Target, a barstar (barnase inhibitor) domain-containing protein from Streptomycetaceae: MTEHVLELDLDGVTDKAALMDRCARHLELPDWFPRNWDALADSLTGLPDGPESGPVLVVVRNWRQYAKSRPEEWEIAQEVFSSAVDLAPALSVVLALGGSS

Starting design, a 93-residue minibinder: MKLKFEGFELIFTGKAENLALFFANKKEAIEFAKKNEKYGFKIKQIGDLIMLYRSKKEILPGILVVEGKIEDKYKDEILEYVKKFEEIAKKLQ

This is the structural model for those sequences.
Amino acid sequence: MTEHVLELDLDGVTDKAALMDRCARHLELPDWFPRNWDALADSLTGLPDGPESGPVLVVVRNWRQYAKSRPEEWEIAQEVFSSAVDLAPALSVVLALGGSS
Amino acid sequence: MKLKFEGFELIFTGKAENLALFFANKKEAIEFAKKNEKYGFKIKQIGDLIMLYRSKKEILPGILVVEGKIEDKYKDEILEYVKKFEEIAKKLQ
Repeated sequence: MTEHVLELDLDGVTDKAALMDRCARHLELPDWFPRNWDALADSLTGLPDGPESGPVLVVVRNWRQYAKSRPEEWEIAQEVFSSAVDLAPALSVVLALGGSS
Repeated sequence: MKLKFEGFELIFTGKAENLALFFANKKEAIEFAKKNEKYGFKIKQIGDLIMLYRSKKEILPGILVVEGKIEDKYKDEILEYVKKFEEIAKKLQ
């Protein structure tokens, strides 16, 4: 298996600070990751070029709570995902609609 | 591109407008395709999943949407789909 699958689980995430912390942990970002939208976008496009360079699949789960709590931030996050996959051909994102609770 | 799903608005731009949606239920896939007829989704069966996809000829979907719970058995089918589309993209470059 040469592909790298990262699961971004947003269960319990209700604000931007929690989202950024979850991204840092689940996408294995460095400790110095600046917790802002521009930095997240850059980090996503860089995932295929990381230590295990090659195709990356990010599976986003349990995002509904965040989307309800911060609808405008969720819109920004979706734009970040779209921009990242546009710039990084080896990056794919799965938005999981079903699942938890 | 904006798709409404269970009261949520999903927003896709750029290459993400070439997307694939996976359904476990064929009736739901067909109903979604009819509701969103203006986007021209095509339908294909992949293992136990029904895929609705739109692609401007040989451009890979950058974002995948999965209707229903992602169980371990579906991850393999989705990964095989992603690999197939990556192979097609390599031939175009």

The site centres on the target's strand from Val93 to Leu97, which pairs with binder strand 6 through backbone hydrogen bonds. On one side, binder strand 2 and nearby loops meet helical target residues, including Trp63, Gln78 and Ser82. On the other, binder helix 2 lies over target Val5 and Leu57. All structures and binding outcomes here are computed, and none comes from an assay.

The first candidate combines F5R, I63M, K75Y and E86D, which are predicted to hurt binding badly. In the start, binder Phe5 rests on target Leu97, binder Ile63 on target Phe81 and Val85, and binder Lys75 forms a salt bridge with target Glu7. No reliable pose emerges, so disruption of these contacts is only a plausible cause.

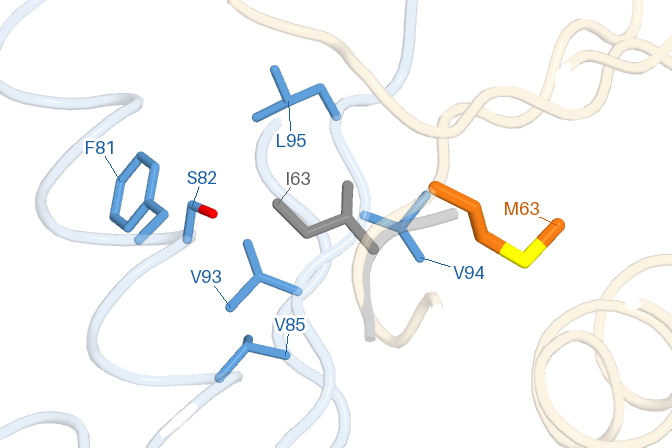
I63M is shown with target Phe81, Val85 and Leu95, with the old side chain gray, the new one orange and target residues blue. Each close-up shows one of several predicted models, with close polar atoms joined by dashes; the discussion ignores those that don't recur across predictions.

With E6K, L64I, V66P and Y81F, predicted affinity decreases relative to the start. The complex is uncertain, but proline lacks the amide hydrogen that binder Val66 can offer when pairing with target Leu95 and Leu97. E6K also reverses a charge that was paired with target Arg64.

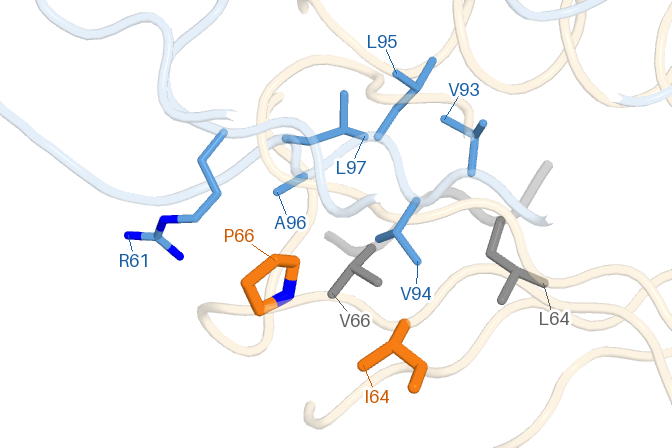
L64I and V66P are overlaid on the earlier pose beside target Val93 to Leu97.

A candidate bearing E6G, F12Q, I63E and E67D is expected to bind far more loosely than the start. It cannot be placed with confidence. Possible costs include a carboxylate where binder Ile63 met the hydrophobic target Phe81 and Val85, and removal of the salt bridge to target Arg64.

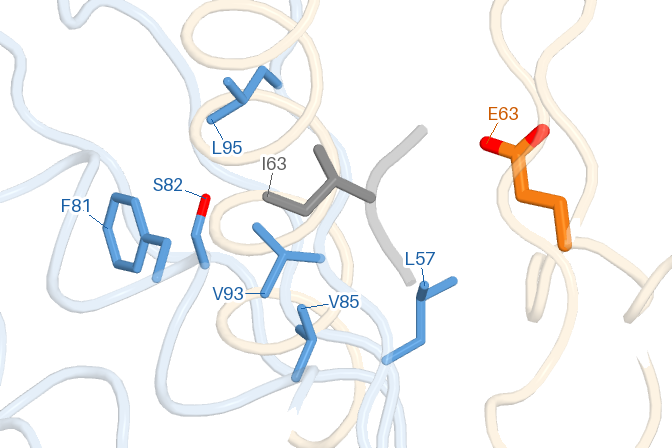
I63E is overlaid on the earlier pose near target Phe81, Val85 and Leu95.

The L10A change alone seems, in prediction, to hurt greatly. Binder Leu10, on strand 2, lies against target Trp63. Alanine is presumably too short to cover that indole ring, although there is no dependable structure to check.

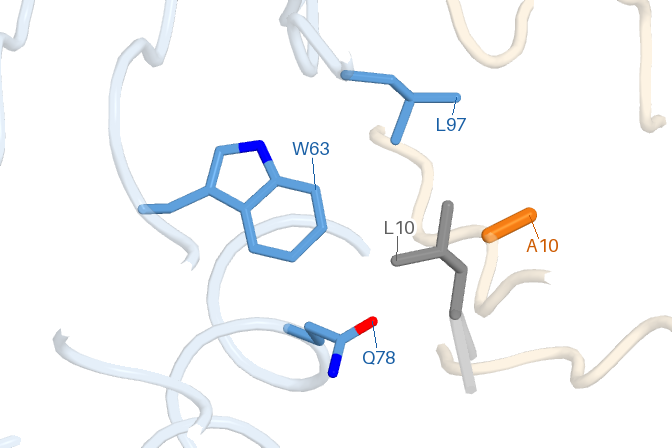
L10A is overlaid on the earlier pose with target Trp63, Gln78 and Leu97.

Following F8D, L64I and G68E, computed affinity falls below that of the start. Binder Phe8 had contacted target Trp63, Arg64, Ala67 and Lys68, while the backbone of binder Gly68 bonded to target Gly98. Losing the aromatic ring may matter in this setting, but the new arrangement is unresolved.

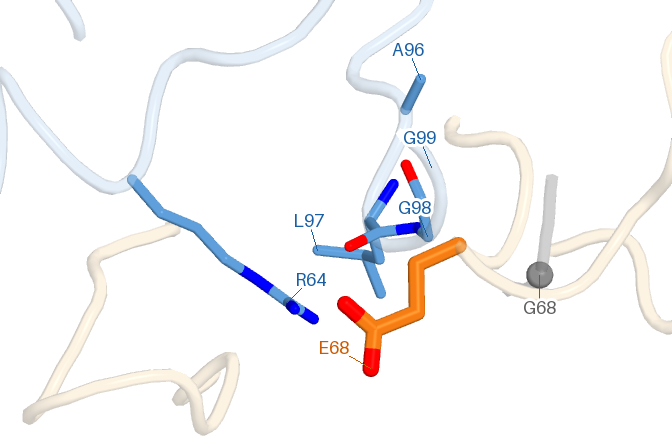
G68E is overlaid on the earlier pose near target Arg64, Leu97 and Gly98.

Together, L10V, G62Y and V65L give a modelled complex that is probably looser than the start. They shorten the side chain facing target Trp63, add bulk to a loop grazing target Val85, Ser92 and Val93, and enlarge the residue against target Leu97. Without a trustworthy pose, the cause stays open.

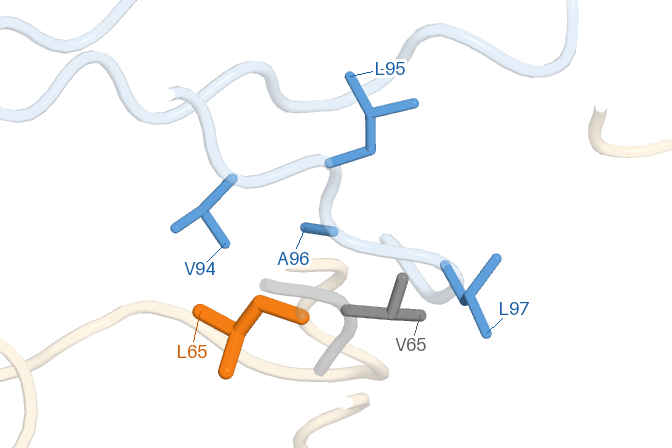
V65L is shown with target Val94 to Leu97.

The single substitution L10S is predicted to hurt. Its pose is uncertain, but a small polar serine is unlikely to replace leucine's hydrophobic contact with target Trp63.

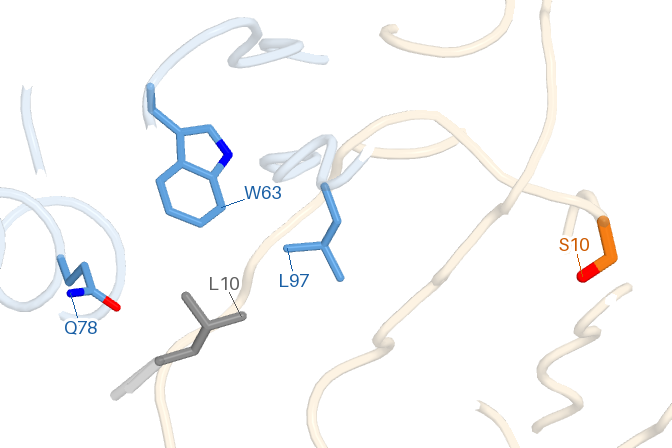
L10S is overlaid on the earlier pose with target Trp63, Gln78 and Leu97.

After E6A, G68N and K69H, predicted affinity decreases against the start. Alanine cannot keep the salt bridge to target Arg64, and the other substitutions alter the beginning of helix 2 beside target Gly98 and Gly99. Either effect could contribute, as no clear binding mode is found.

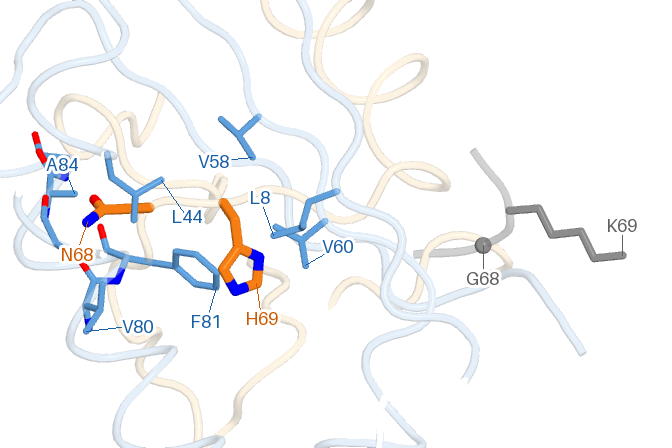
G68N and K69H are overlaid on the earlier pose, with target Leu44, Val58, Val60 and Phe81 among the residues drawn.

The L10N candidate is expected to bind much more loosely than the start and has no settled pose. Alanine, serine and asparagine all fare worse than leucine, suggesting that this position needs a sizeable nonpolar side chain. The contacts do not explain why serine costs least.

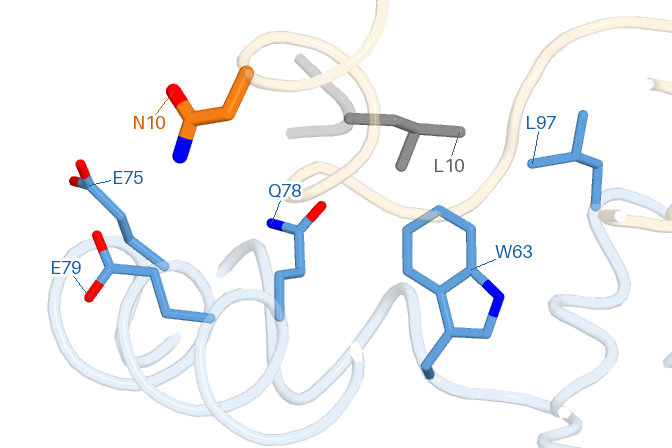
L10N is overlaid on the earlier pose near target Trp63, Gln78 and Leu97.

The F12Y change appears to hurt predicted binding severely. Binder Phe12, on strand 2, only brushes target Ser82 and Leu95, so its contacts hardly account for the loss. The added hydroxyl may be hard to accommodate, but no reliable structure shows this.

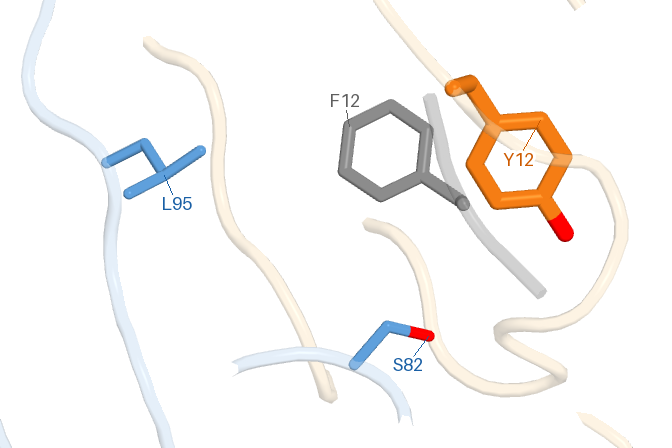
F12Y is shown with target Ser82 and Leu95.

With F8D, L64I, G68E and F85R, predicted affinity increases greatly over the start, and all four are carried forward. Binder Phe85 had no steady target contact, whereas Arg85 hydrogen-bonds to target Ser92 and the backbone of target Val85, Pro89 and Leu91. The other three substitutions fare worse than the start without F85R, so arginine makes the difference in this background, probably because its guanidinium can reach several carbonyls at once.

Binder Ile64 keeps the strand pairing, and binder Glu68 gains a salt bridge to target Arg61 and a backbone bond to target Leu97. The pose shifts: binder Asp8 has no steady partner, binder Leu10 leaves target Trp63, and the bridge to target Arg64 is lost. Binder Met1 and Lys2 now reach target Gln78 and Glu75, respectively.

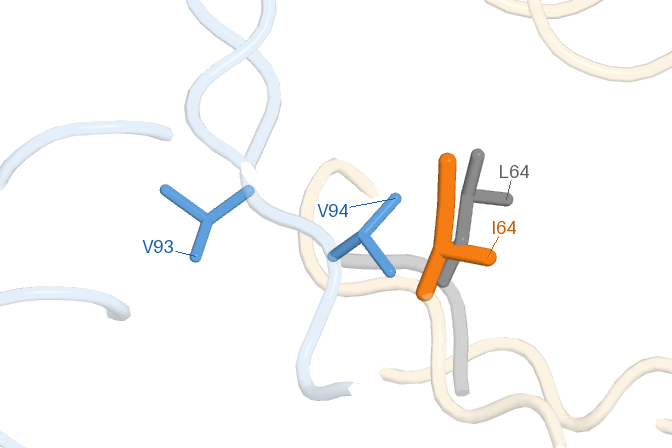
L64I is shown with target Val93 and Val94.

A candidate with I64V, L79N, V82H and E86V is probably indistinguishable in computed affinity from the best design so far, and is not retained. Binder Val64 preserves the strand pairing. On binder helix 2, His82 adds hydrogen bonds to target Val56 and Ser92, while Asn79 loses leucine's contact with target Glu3. Gains and losses may cancel.

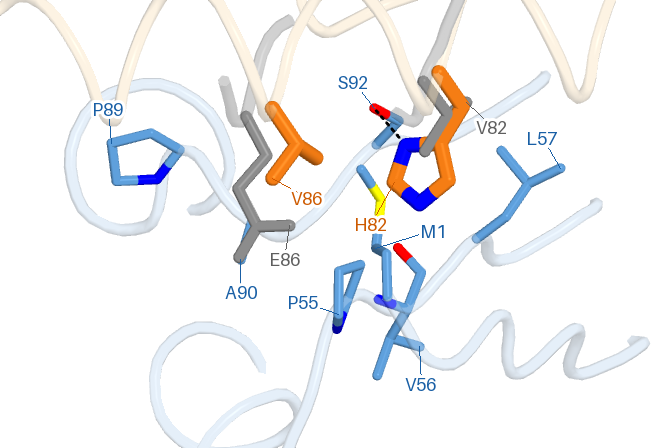
V82H and E86V are shown with target Pro55, Val56, Leu57, Ala90 and Ser92.

The set M1Q, I78L, R85W and E86L is predicted to hurt badly, and yields no convincing pose. Tryptophan cannot reproduce the hydrogen-bond network of binder Arg85 around target Pro89, a likely cost that is not separated from the other substitutions.

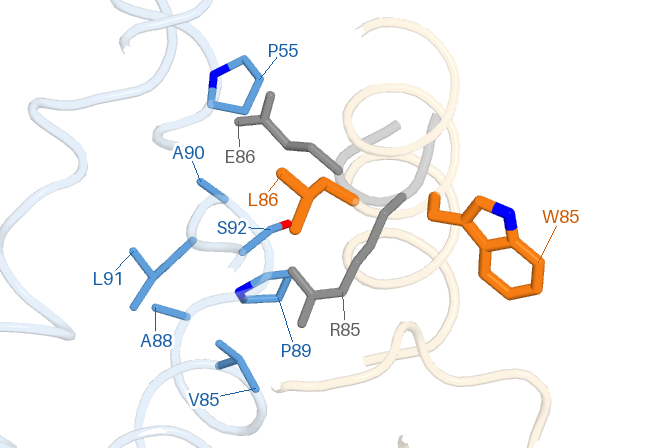
E86L and R85W are overlaid on the earlier pose near target Pro55, Pro89 and Leu91.

Following F5E, modelled affinity increases over the best design so far, and the substitution is kept. Binder Phe5, on strand 1, had been lying against target Trp63 and Arg64, while glutamate makes no persistent contact. The benefit may be indirect: binder Phe12 now meets target Leu95 and binder Thr13 engages target Glu75 and Gln78, as binder Met1 and Lys2 let go.

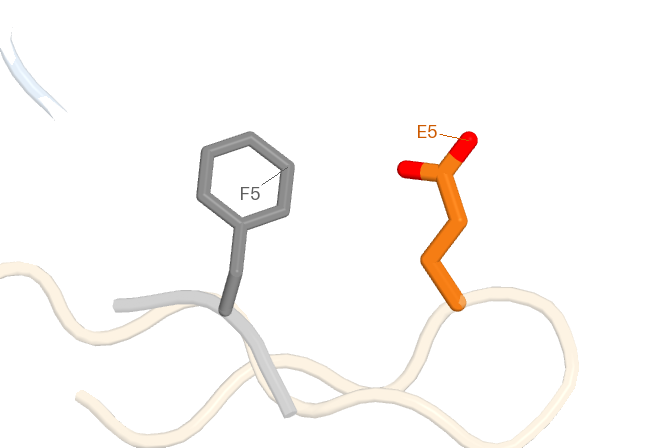
F5E is shown with the old binder overlaid on the new pose and no target residue near enough to draw.

The combination I11M, K15A and V65R is expected to bind far more loosely than the best design so far. Binder Lys15 loses its salt bridge to target Asp86 and its backbone bond to target Ser82. Binder Arg65 still contacts target Leu95 and Leu97, but brings charge to a hydrophobic patch. Both may contribute, and the pose shifts, parting binder Leu10 from target Leu97.

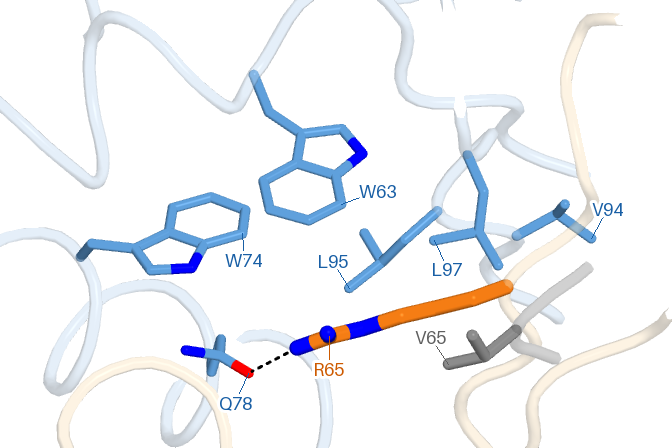
V65R is shown with target Trp63, Trp74, Leu95 and Leu97.

The changes E67P, K84E, R85K and E86A seem to hurt predicted binding greatly. Binder Lys85 retains bonds to the backbone of target Pro89 and Leu91, but lacks arginine's bonds to target Val85 and Ser92. Binder Glu68, next to the new proline, also loses its bridge to target Arg61. Both polar anchors thus appear compromised.

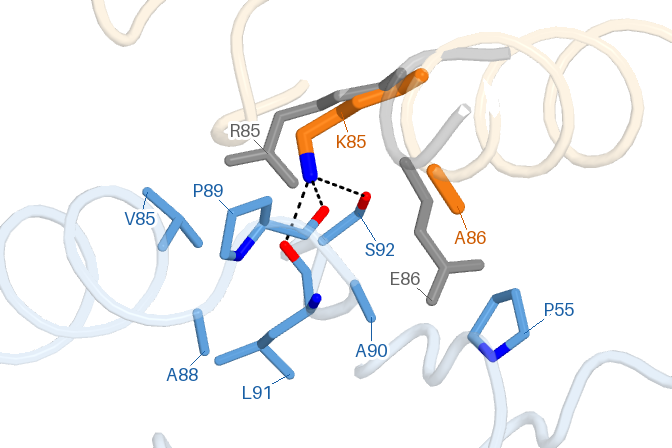
R85K and E86A are shown with target Pro55, Val85, Pro89, Leu91 and Ser92.

With E67M alone, computed affinity decreases sharply from the best design so far. Methionine on strand 6 settles against target Leu97, which glutamate only grazed. However, binder Glu68 loses target Arg61, binder Phe12 loses target Leu95, and binder Thr13 loses its bond to target Gln78. These losses apparently outweigh the added packing and a new backbone bond to target Leu95.

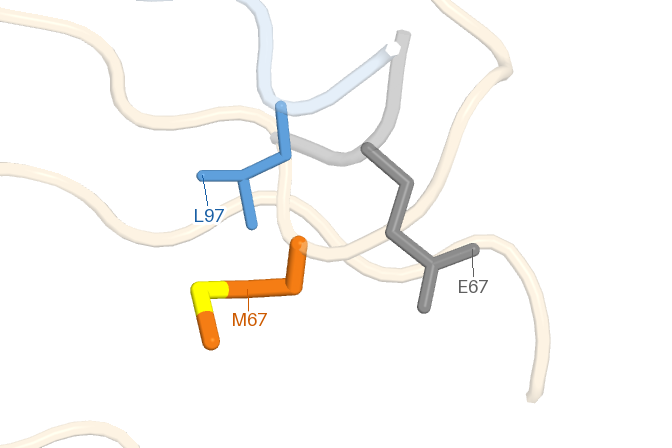
E67M is shown beside target Leu97, with the old binder overlaid on the new pose.

The set F12I, V66E and E68R is predicted to bind far more loosely than the best design so far, with no reliable pose. E68R puts a positive charge where glutamate pairs with target Arg61, V66E adds charge to the pairing strand, and F12I removes the ring that meets target Leu95. Any of these may contribute.

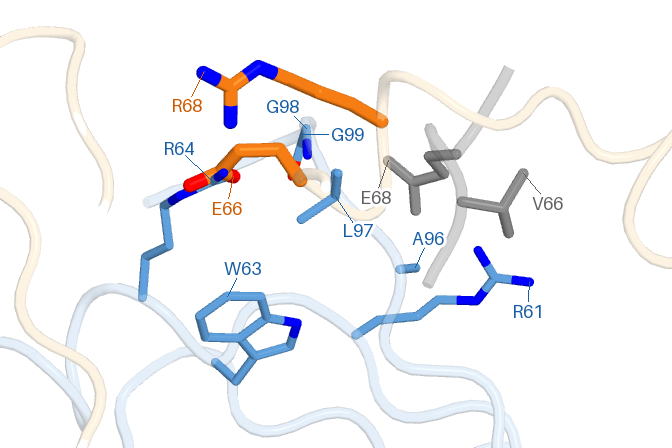
E68R and V66E are overlaid on the earlier pose near target Arg61, Ala96 and Leu97.

A candidate carrying V66I, E71Y and E86A is predicted to bind more tightly than the best design so far, and is adopted. Binder position 71, on helix 2, trades a salt bridge with target Arg61 for tyrosine packing across target Leu57, Val59, Arg61 and Val94, while binder Glu68 and Asp72 both form salt bridges with that arginine. Binder Ile66 pairs with target Leu95 as well as Leu97, and binder Ala86 keeps contact with target Pro55 and Ala90. Covering the largely hydrophobic sheet face with a ring plausibly helps, though no variant isolates it.

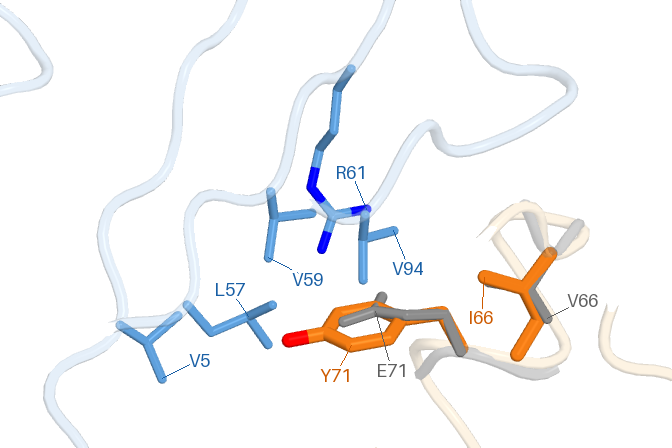
E71Y and V66I are shown with target Leu57, Val59, Arg61 and Val94.

The best design overall carries F5E, F8D, L64I, V66I, G68E, E71Y, F85R and E86A. It has a confidently modelled interface and is predicted to bind far better than the start.

Final sequence: MKLKEEGDELIFTGKAENLALFFANKKEAIEFAKKNEKYGFKIKQIGDLIMLYRSKKEILPGIIVIEEKIYDKYKDEILEYVKKRAEIAKKLQ

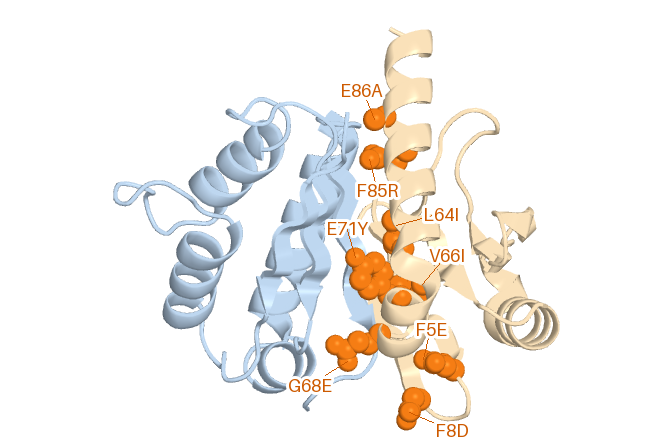
The final complex shows the target in pale blue and the binder in pale orange, with side chains that differ from the start as orange spheres.

The predictions favor a binder strand that pairs with target Val93 to Leu97 and carries nonpolar, β-branched side chains at positions 63 to 66, supported by leucine at position 10. On binder helix 2, they favor arginine at 85 for the target backbone around Pro89, acidic residues at 68 and 72 for target Arg61, and probably tyrosine at 71 over the sheet. Binder Lys15 supplies a further salt bridge to target Asp86, while binder positions 5 and 8 need not be aromatic in the final pose. The predictions disfavor small or polar residues at binder position 10, tyrosine at 12 and methionine at 67. On the weaker evidence of combined substitutions, they also disfavor charge or proline within binder positions 63 to 66, a positive charge at 68, and replacement of binder Arg85.